Scientist: Our target is an anti-anti-sigma factor from Amycolatopsis, possibly just one domain of it. Proteins of this family typically bind an anti-sigma factor and so help free a sigma factor for transcription. The binder is an antibody Fv, a heavy and a light variable domain.
Target sequence: MSTPFTTSLGEAPDGGRVLTLTGEIDLTNVEELRTALDLATRDVRPVTVDLTRVEYLDSSGLTSLFAYTDDHELRIVASSLLARVLNVSGLTQVADVTIVD
Starting design: VH: DVQLQESGPSLVKPSQTLSLTCSVTGDSNTNKKRSWIRKFPGNRLEYMGYVIAFDYTEYNPSLKSRISITRDTSKNQYYLDLNSVTTEDTATYYCANGPLEYWGQGTLVTVSA VL: DIVLTQSPATLSVTPGNSVSLSCRASQSVYAKFHWYQQKSHESPRLLIKFINELESGIPSRFSGSGSGTDFTLSINSVETEDFGMYFCQQHDGFTRTFGGGTKLEIK
How does that design sit?

Colleague: First, the caveat: the structures are computed, and every effect we discuss is a prediction model's scoring of the interface, with no experiment behind it. I write H: and L: for the binder's chains, numbered sequentially, and "target" for the other side.

In the modelled complex, the heavy chain covers a largely greasy helical patch. H:Ile52 and H:Ala53 rest on target Phe66, H:Phe54 on target Ser59 and Leu62, and H:Tyr56 on target Thr63. Around them, H:Asn29 hydrogen-bonds to target Gln93 and H:Glu58 forms a salt bridge with target Arg34. The light chain takes the more polar side: L:Tyr30 and L:Ala31 meet target Arg42, L:Phe50 touches target Val44, and L:Arg96 pairs with target Asp71. This is our first reference.

Scientist: Start in the second heavy-chain loop, with isoleucine in place of H:Tyr50. What happens?

Colleague: The variant is predicted to bind far worse, so the reference stays. H:Tyr50 only grazes target Arg34 and Ala67, yet with isoleucine the model no longer settles on a placement it trusts. Perhaps the flat aromatic ring matters here in a way a smaller aliphatic chain can't replace.

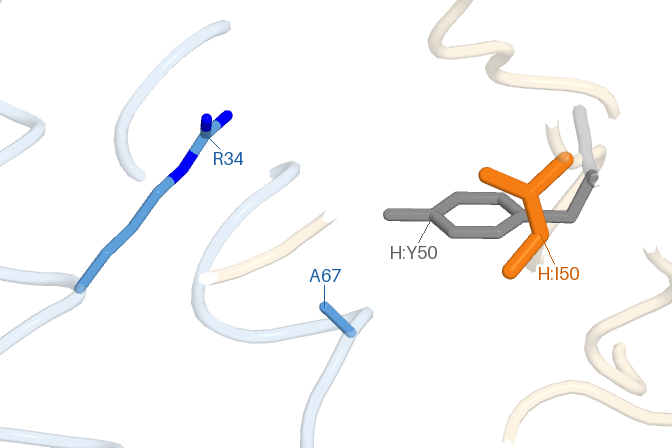
Isoleucine in place of H:Tyr50, with the old side chain in gray, the new one in orange, and target Arg34 and Ala67 in blue. In every panel, a dashed line is a polar contact in that particular model; some don't hold up in repeat predictions, and the text doesn't count them.

Scientist: Same loop, leucine in place of H:Phe54?

Colleague: This one is predicted to bind better, and it becomes the reference. The contacts don't explain why. Phenylalanine lies firmly against target Ser59 and Leu62, while leucine makes only light contact with target Leu62, Thr63, Phe66 and Ser89. It is still a greasy side chain in a greasy area, but the gain can't be read from its own contacts.

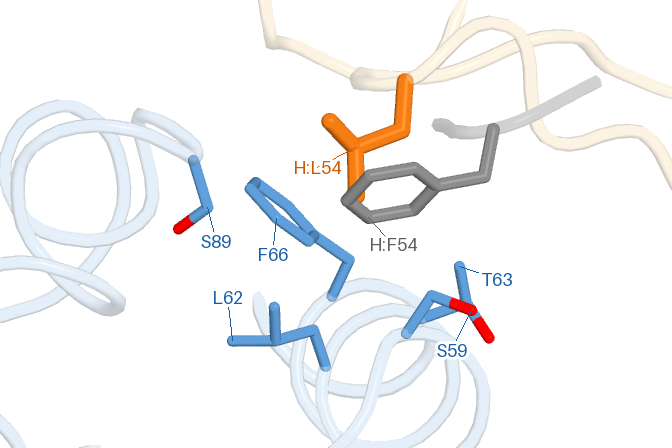
Leucine in place of H:Phe54, near target Ser59, Leu62, Thr63, Phe66 and Ser89.

Scientist: Now phenylalanine in place of H:Tyr56, which only removes a hydroxyl.

Colleague: Binding is predicted to be about the same, so the reference doesn't change. Both side chains rest on target Thr63. The ring probably does the work here, and the hydroxyl seems to add little.

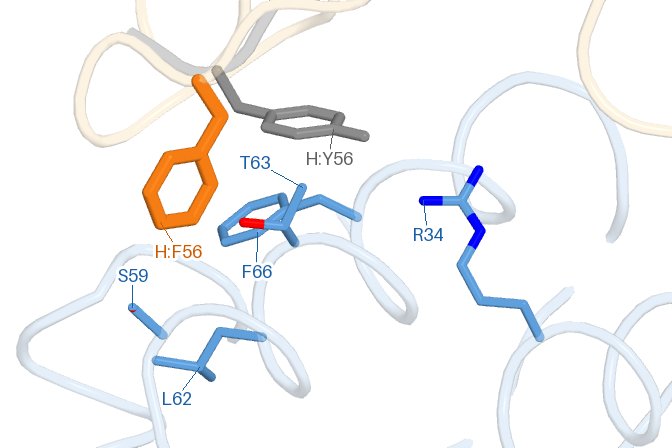
Phenylalanine in place of H:Tyr56, with target Arg34, Ser59, Leu62, Thr63 and Phe66.

Scientist: Next, three changes at once: glutamine in place of H:Asn29, glutamate in place of H:Pro99 and lysine in place of L:Ala31.

Colleague: By the score the variant is far inferior, and the reference stands. In the reference, the side chain of H:Asn29 hydrogen-bonds to the backbone of target Gln93, H:Pro99 sits on target Asp70, and L:Ala31 shares a backbone hydrogen bond with target Arg42. The new pose is too uncertain to read contacts from. Two of the changes set like charges near each other, glutamate by target Asp70 and lysine by target Arg42, which may hurt, but the blame can't be divided among the three.

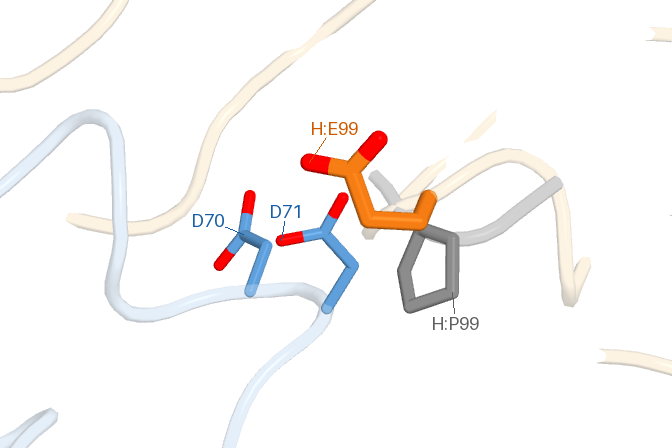
Glutamate in place of H:Pro99, beside target Asp70 and Asp71.

Scientist: Another triple: lysine in place of H:Gly98, aspartate in place of L:Glu53 and tryptophan in place of L:Arg96.

Colleague: The modelled interaction gets weaker, and we keep the reference. H:Lys98 only skims target Asp70, as the glycine did. L:Glu53 had a faint contact with target Val44, and aspartate has none that lasts. The clearest loss is the salt bridge from L:Arg96 to target Asp71, since tryptophan carries no charge to replace it. L:Lys32 moves onto target Asp71, without restoring the score. That lost charge pair is a plausible cause, not an isolated one.

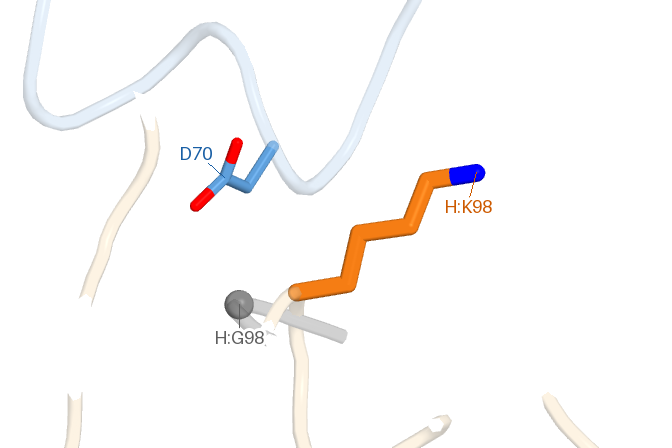
Lysine in place of H:Gly98, near target Asp70.

Scientist: What about asparagine in place of L:His91, in the third light-chain loop?

Colleague: It is expected to bind about as strongly as the reference, which therefore stays. Histidine both hydrogen-bonds to target Asp71 and lies against it; asparagine keeps only the hydrogen bond. A smaller polar side chain seems to be enough here.

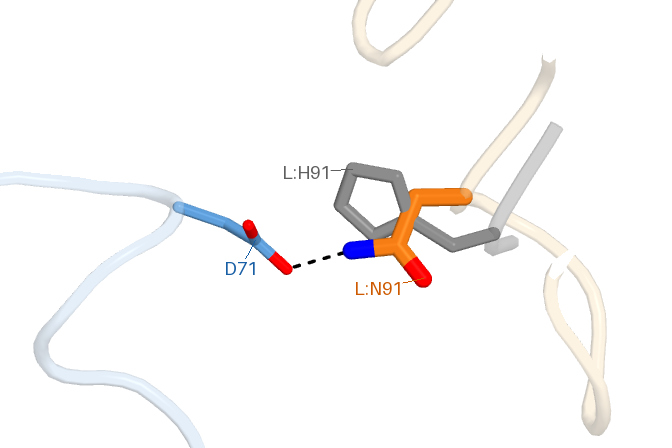
Asparagine in place of L:His91, facing target Asp71.

Scientist: Then tyrosine in place of H:Asn29, leucine in place of H:Lys32 and arginine in place of L:Tyr30, together.

Colleague: That combination is predicted to impair binding severely, so it isn't carried forward. It puts at risk the H:Asn29 hydrogen bond to target Gln93, the slight contacts of H:Lys32 with target Asp70 and Val94, and the stacking of L:Tyr30 on target Arg42. No reliable pose shows what replaces them. Arginine facing target Arg42 would bring two positive charges together, which may contribute, but nothing here separates the three changes.

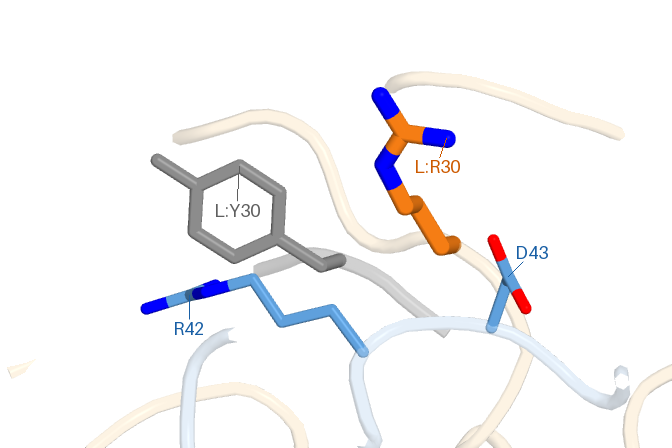
Arginine in place of L:Tyr30, near target Arg42 and Asp43.

Scientist: Let's take H:Asn29 by itself, with leucine in its place.

Colleague: The variant is predicted to bind worse, and the reference holds. Leucine can't make the side-chain hydrogen bond to the backbone of target Gln93, and it finds no lasting contact of its own. Neighbouring H:Asn31 picks up contacts with target Phe66 and Gly90, but they don't make up the difference. The likely reason is the lost polar group.

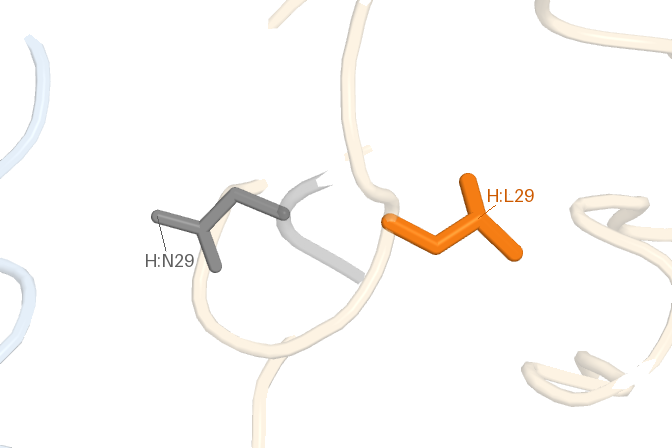
Leucine in place of H:Asn29, with the old binder laid onto the new pose and no target residue close enough to be drawn.

Scientist: Three smaller or simpler side chains now: valine in place of H:Pro99, valine in place of L:Tyr30 and alanine in place of L:Phe50.

Colleague: By the score this is level with the reference, which we keep. H:Val99 still rests on target Asp70 and reaches Asp71, and L:Val30 still covers target Arg42. L:Ala50 retains only a trace of the contact with target Val44. Elsewhere, L:Ala31 loses its backbone bond to target Arg42, while L:Asp92 gains a salt bridge with that same arginine. Gains and losses may offset one another, so no single position can be called unimportant.

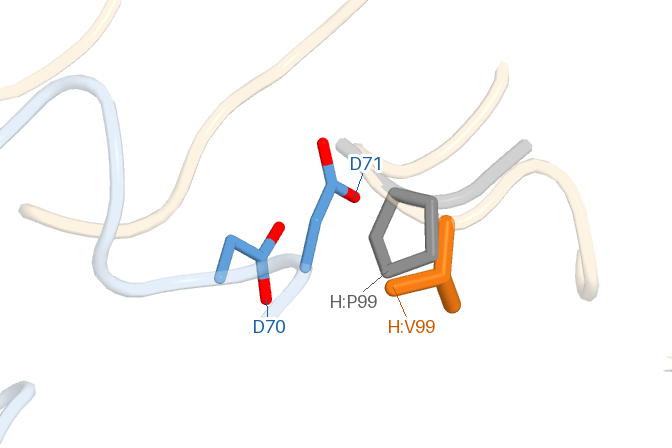
Valine in place of H:Pro99, with target Asp70 and Asp71.

Scientist: Methionine in place of H:Asn31, asparagine in place of H:Ile52 and serine in place of L:Ala31?

Colleague: This is expected to be a far weaker binder, so the reference remains. In the reference, H:Asn31 hydrogen-bonds to target Gln93, H:Ile52 lies on target Phe66, and L:Ala31 holds target Arg42 through its backbone. The model finds no dependable arrangement for the variant. Polar asparagine against target Phe66 looks like a poor match, though the other two changes could matter as much.

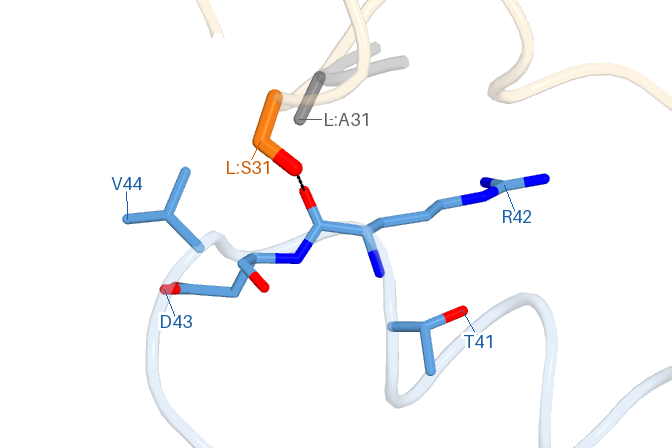
Serine in place of L:Ala31, near target Thr41, Arg42, Asp43 and Val44.

Scientist: Back to H:Tyr50, this time with tryptophan in its place.

Colleague: The modelled interaction gets stronger, and this variant becomes the reference, on top of H:Leu54. Tyrosine merely grazes target Ala67, whereas tryptophan lies across target Thr63, Phe66 and Ala67. H:Lys33 also gains a side-chain hydrogen bond to the backbone of target Phe66 and a salt bridge with target Asp70. The larger aromatic surface probably suits this patch, which agrees with the poor result for isoleucine.

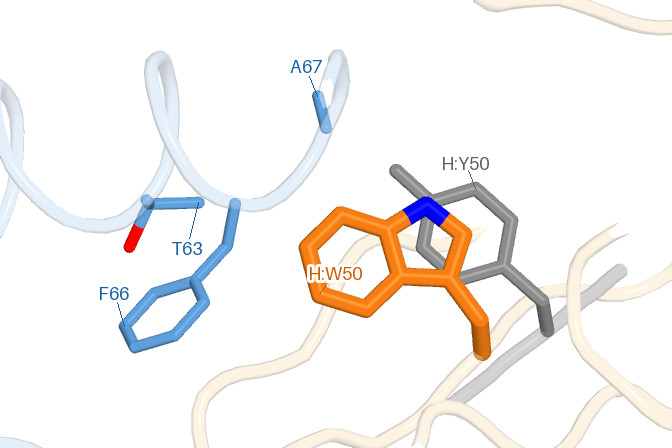
Tryptophan in place of H:Tyr50, with target Thr63, Phe66 and Ala67.

Scientist: With that in place, alanine for H:Ile52?

Colleague: Alanine in place of H:Ile52 is predicted to impair binding, and the reference stays. Isoleucine touches both target Phe66 and Val94; alanine reaches only Phe66. H:Lys33 also loses its hydrogen bond to the backbone of target Phe66. The simplest reading is that alanine is too small to fill the space.

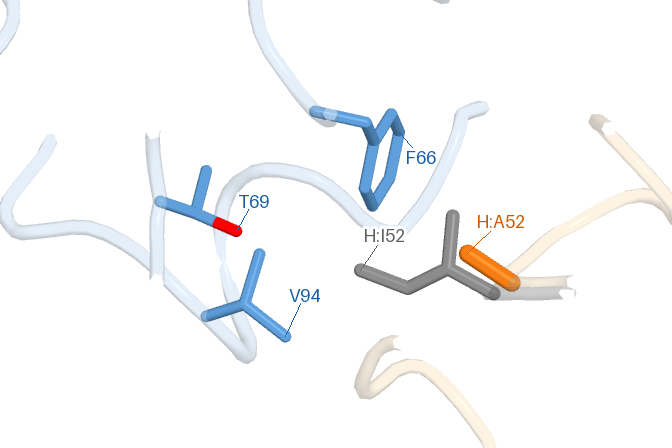
Alanine in place of H:Ile52, near target Phe66, Thr69 and Val94.

Scientist: And phenylalanine in place of H:Asn31, alone?

Colleague: It is inferior by the score, so the reference is unchanged. That is surprising from its own contacts, because phenylalanine touches target Phe66, Ser89, Gly90 and Gln93, where asparagine touches only Gln93. Meanwhile H:Ile52 loses target Val94, and H:Ala53 loses target Phe66 and Gly90. Those losses may outweigh the gains, but the contacts don't settle it.

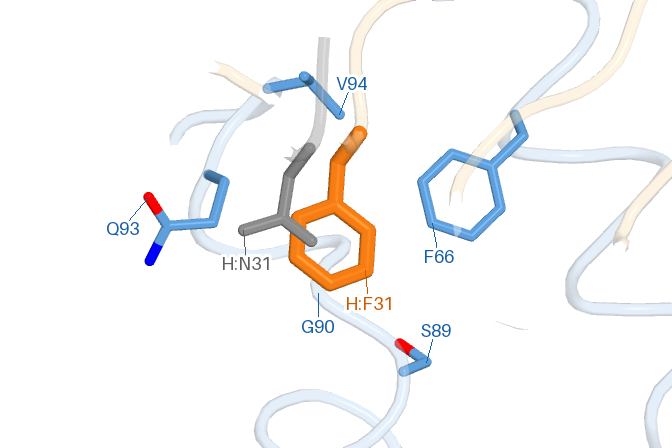
Phenylalanine in place of H:Asn31, with target Phe66, Ser89, Gly90, Gln93 and Val94.

Scientist: Try that same change with two companions: phenylalanine in place of H:Asn31, phenylalanine in place of H:Tyr56 and tyrosine in place of L:Gly93.

Colleague: Together they are predicted to improve binding, and all three join the reference. H:Phe31 now rests on target Gln93 alone. H:Phe56 keeps the contacts of tyrosine with target Ser59, Leu62, Phe66 and Ser89, and adds Thr63. L:Tyr93 forms a hydrogen bond to target Asp38 through its backbone, not its ring, and neighbouring L:Phe94 settles on target Thr35. On the debit side, a salt bridge from L:Arg96 to target Asp70 disappears. H:Phe31 alone scored worse, and H:Phe56 alone made no real difference in an earlier reference, so the gain may depend on L:Tyr93 or on the combination. Nothing isolates which.

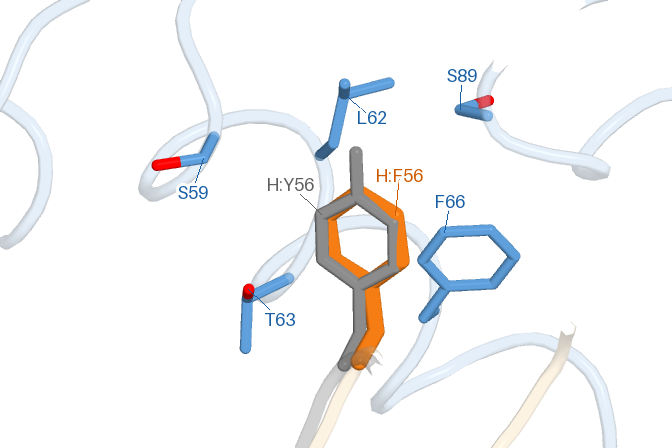
Phenylalanine in place of H:Tyr56, with target Ser59, Leu62, Thr63, Phe66 and Ser89.

Scientist: From there, methionine in place of H:Phe31, tyrosine in place of H:Trp50 and phenylalanine in place of L:His91?

Colleague: The variant is predicted to bind worse, and the reference stays. H:Met31 still covers target Gln93, and L:Phe91 still rests on target Asp71. H:Tyr50, however, only skims target Thr63, Phe66 and Ala67, where tryptophan lies firmly. That fits the earlier gain from tryptophan, but the other two changes may share the blame.

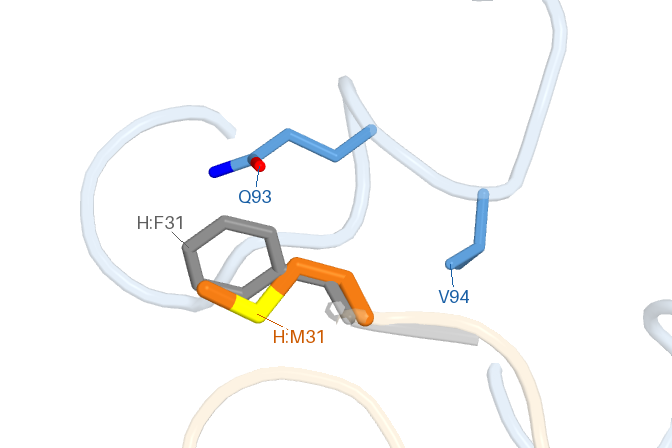
Methionine in place of H:Phe31, near target Gln93 and Val94.

Scientist: And lysine in place of H:Ala53?

Colleague: Binding is predicted to be far worse, so the reference is kept. Alanine sits snugly on target Phe66; lysine holds no steady contact with the target. H:Ile52 also loses target Val94, and the backbone bond from L:Tyr93 to target Asp38 goes. A long, charged side chain is probably a poor fit for this greasy spot.

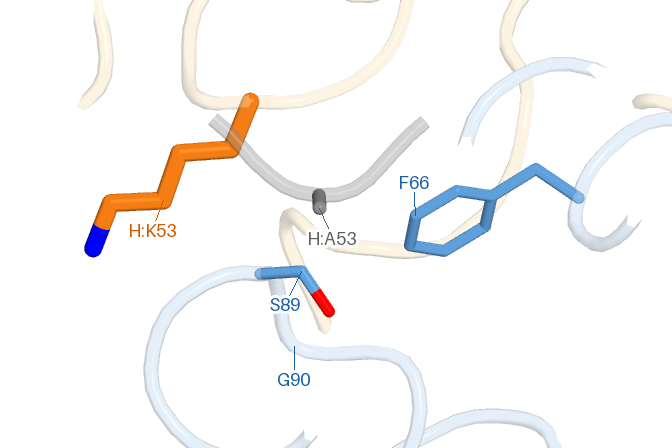
Lysine in place of H:Ala53, with target Phe66, Ser89 and Gly90.

Scientist: So which design comes out on top overall, and what does it carry?

Colleague: The current reference does, and it is predicted to bind far better than the starting design. It carries H:Phe31, H:Trp50, H:Leu54, H:Phe56 and L:Tyr93.
Best design: VH: DVQLQESGPSLVKPSQTLSLTCSVTGDSNTFKKRSWIRKFPGNRLEYMGWVIALDFTEYNPSLKSRISITRDTSKNQYYLDLNSVTTEDTATYYCANGPLEYWGQGTLVTVSA VL: DIVLTQSPATLSVTPGNSVSLSCRASQSVYAKFHWYQQKSHESPRLLIKFINELESGIPSRFSGSGSGTDFTLSINSVETEDFGMYFCQQHDYFTRTFGGGTKLEIK

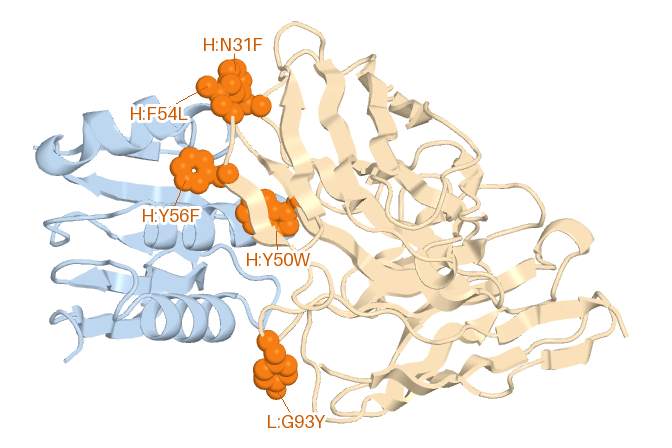
The whole final complex, with the target in pale blue, the binder in pale orange, and the side chains that differ from the start as orange spheres.

Scientist: What, then, does this target want from a binder?

Colleague: The predictions favor a greasy, aromatic heavy-chain centre over target Thr63, Phe66 and Ala67. Position H:50 wants a broad aromatic, with tryptophan ahead of tyrosine and isoleucine a poor choice. H:52 wants a branched aliphatic chain that reaches both target Phe66 and Val94; alanine falls short. H:53 wants something small, and lysine should be avoided. H:56 wants an aromatic ring, with or without the hydroxyl. H:54 does better with leucine than phenylalanine, for reasons the contacts don't show.

At the rim, polarity counts. H:29 favors asparagine, whose side chain holds the backbone of target Gln93; leucine is worse, and glutamine and tyrosine appear only in failing combinations. H:31 depends on context, since phenylalanine scores worse alone but belongs to a better trio.

On the light chain, L:91 can be histidine or asparagine, both able to hydrogen-bond to target Asp71. Keeping arginine at L:96 to pair with that acid looks sensible, as does keeping alanine at L:31, but those positions were changed only alongside others. The same doubt covers the advice to avoid negative charge at H:99 near target Asp70 and positive charge at L:30 or L:31 near target Arg42. H:Lys33 and H:Glu58, which pair with target Asp70 and Arg34 in some or all of these models, were never varied, so their value is inferred from contacts alone.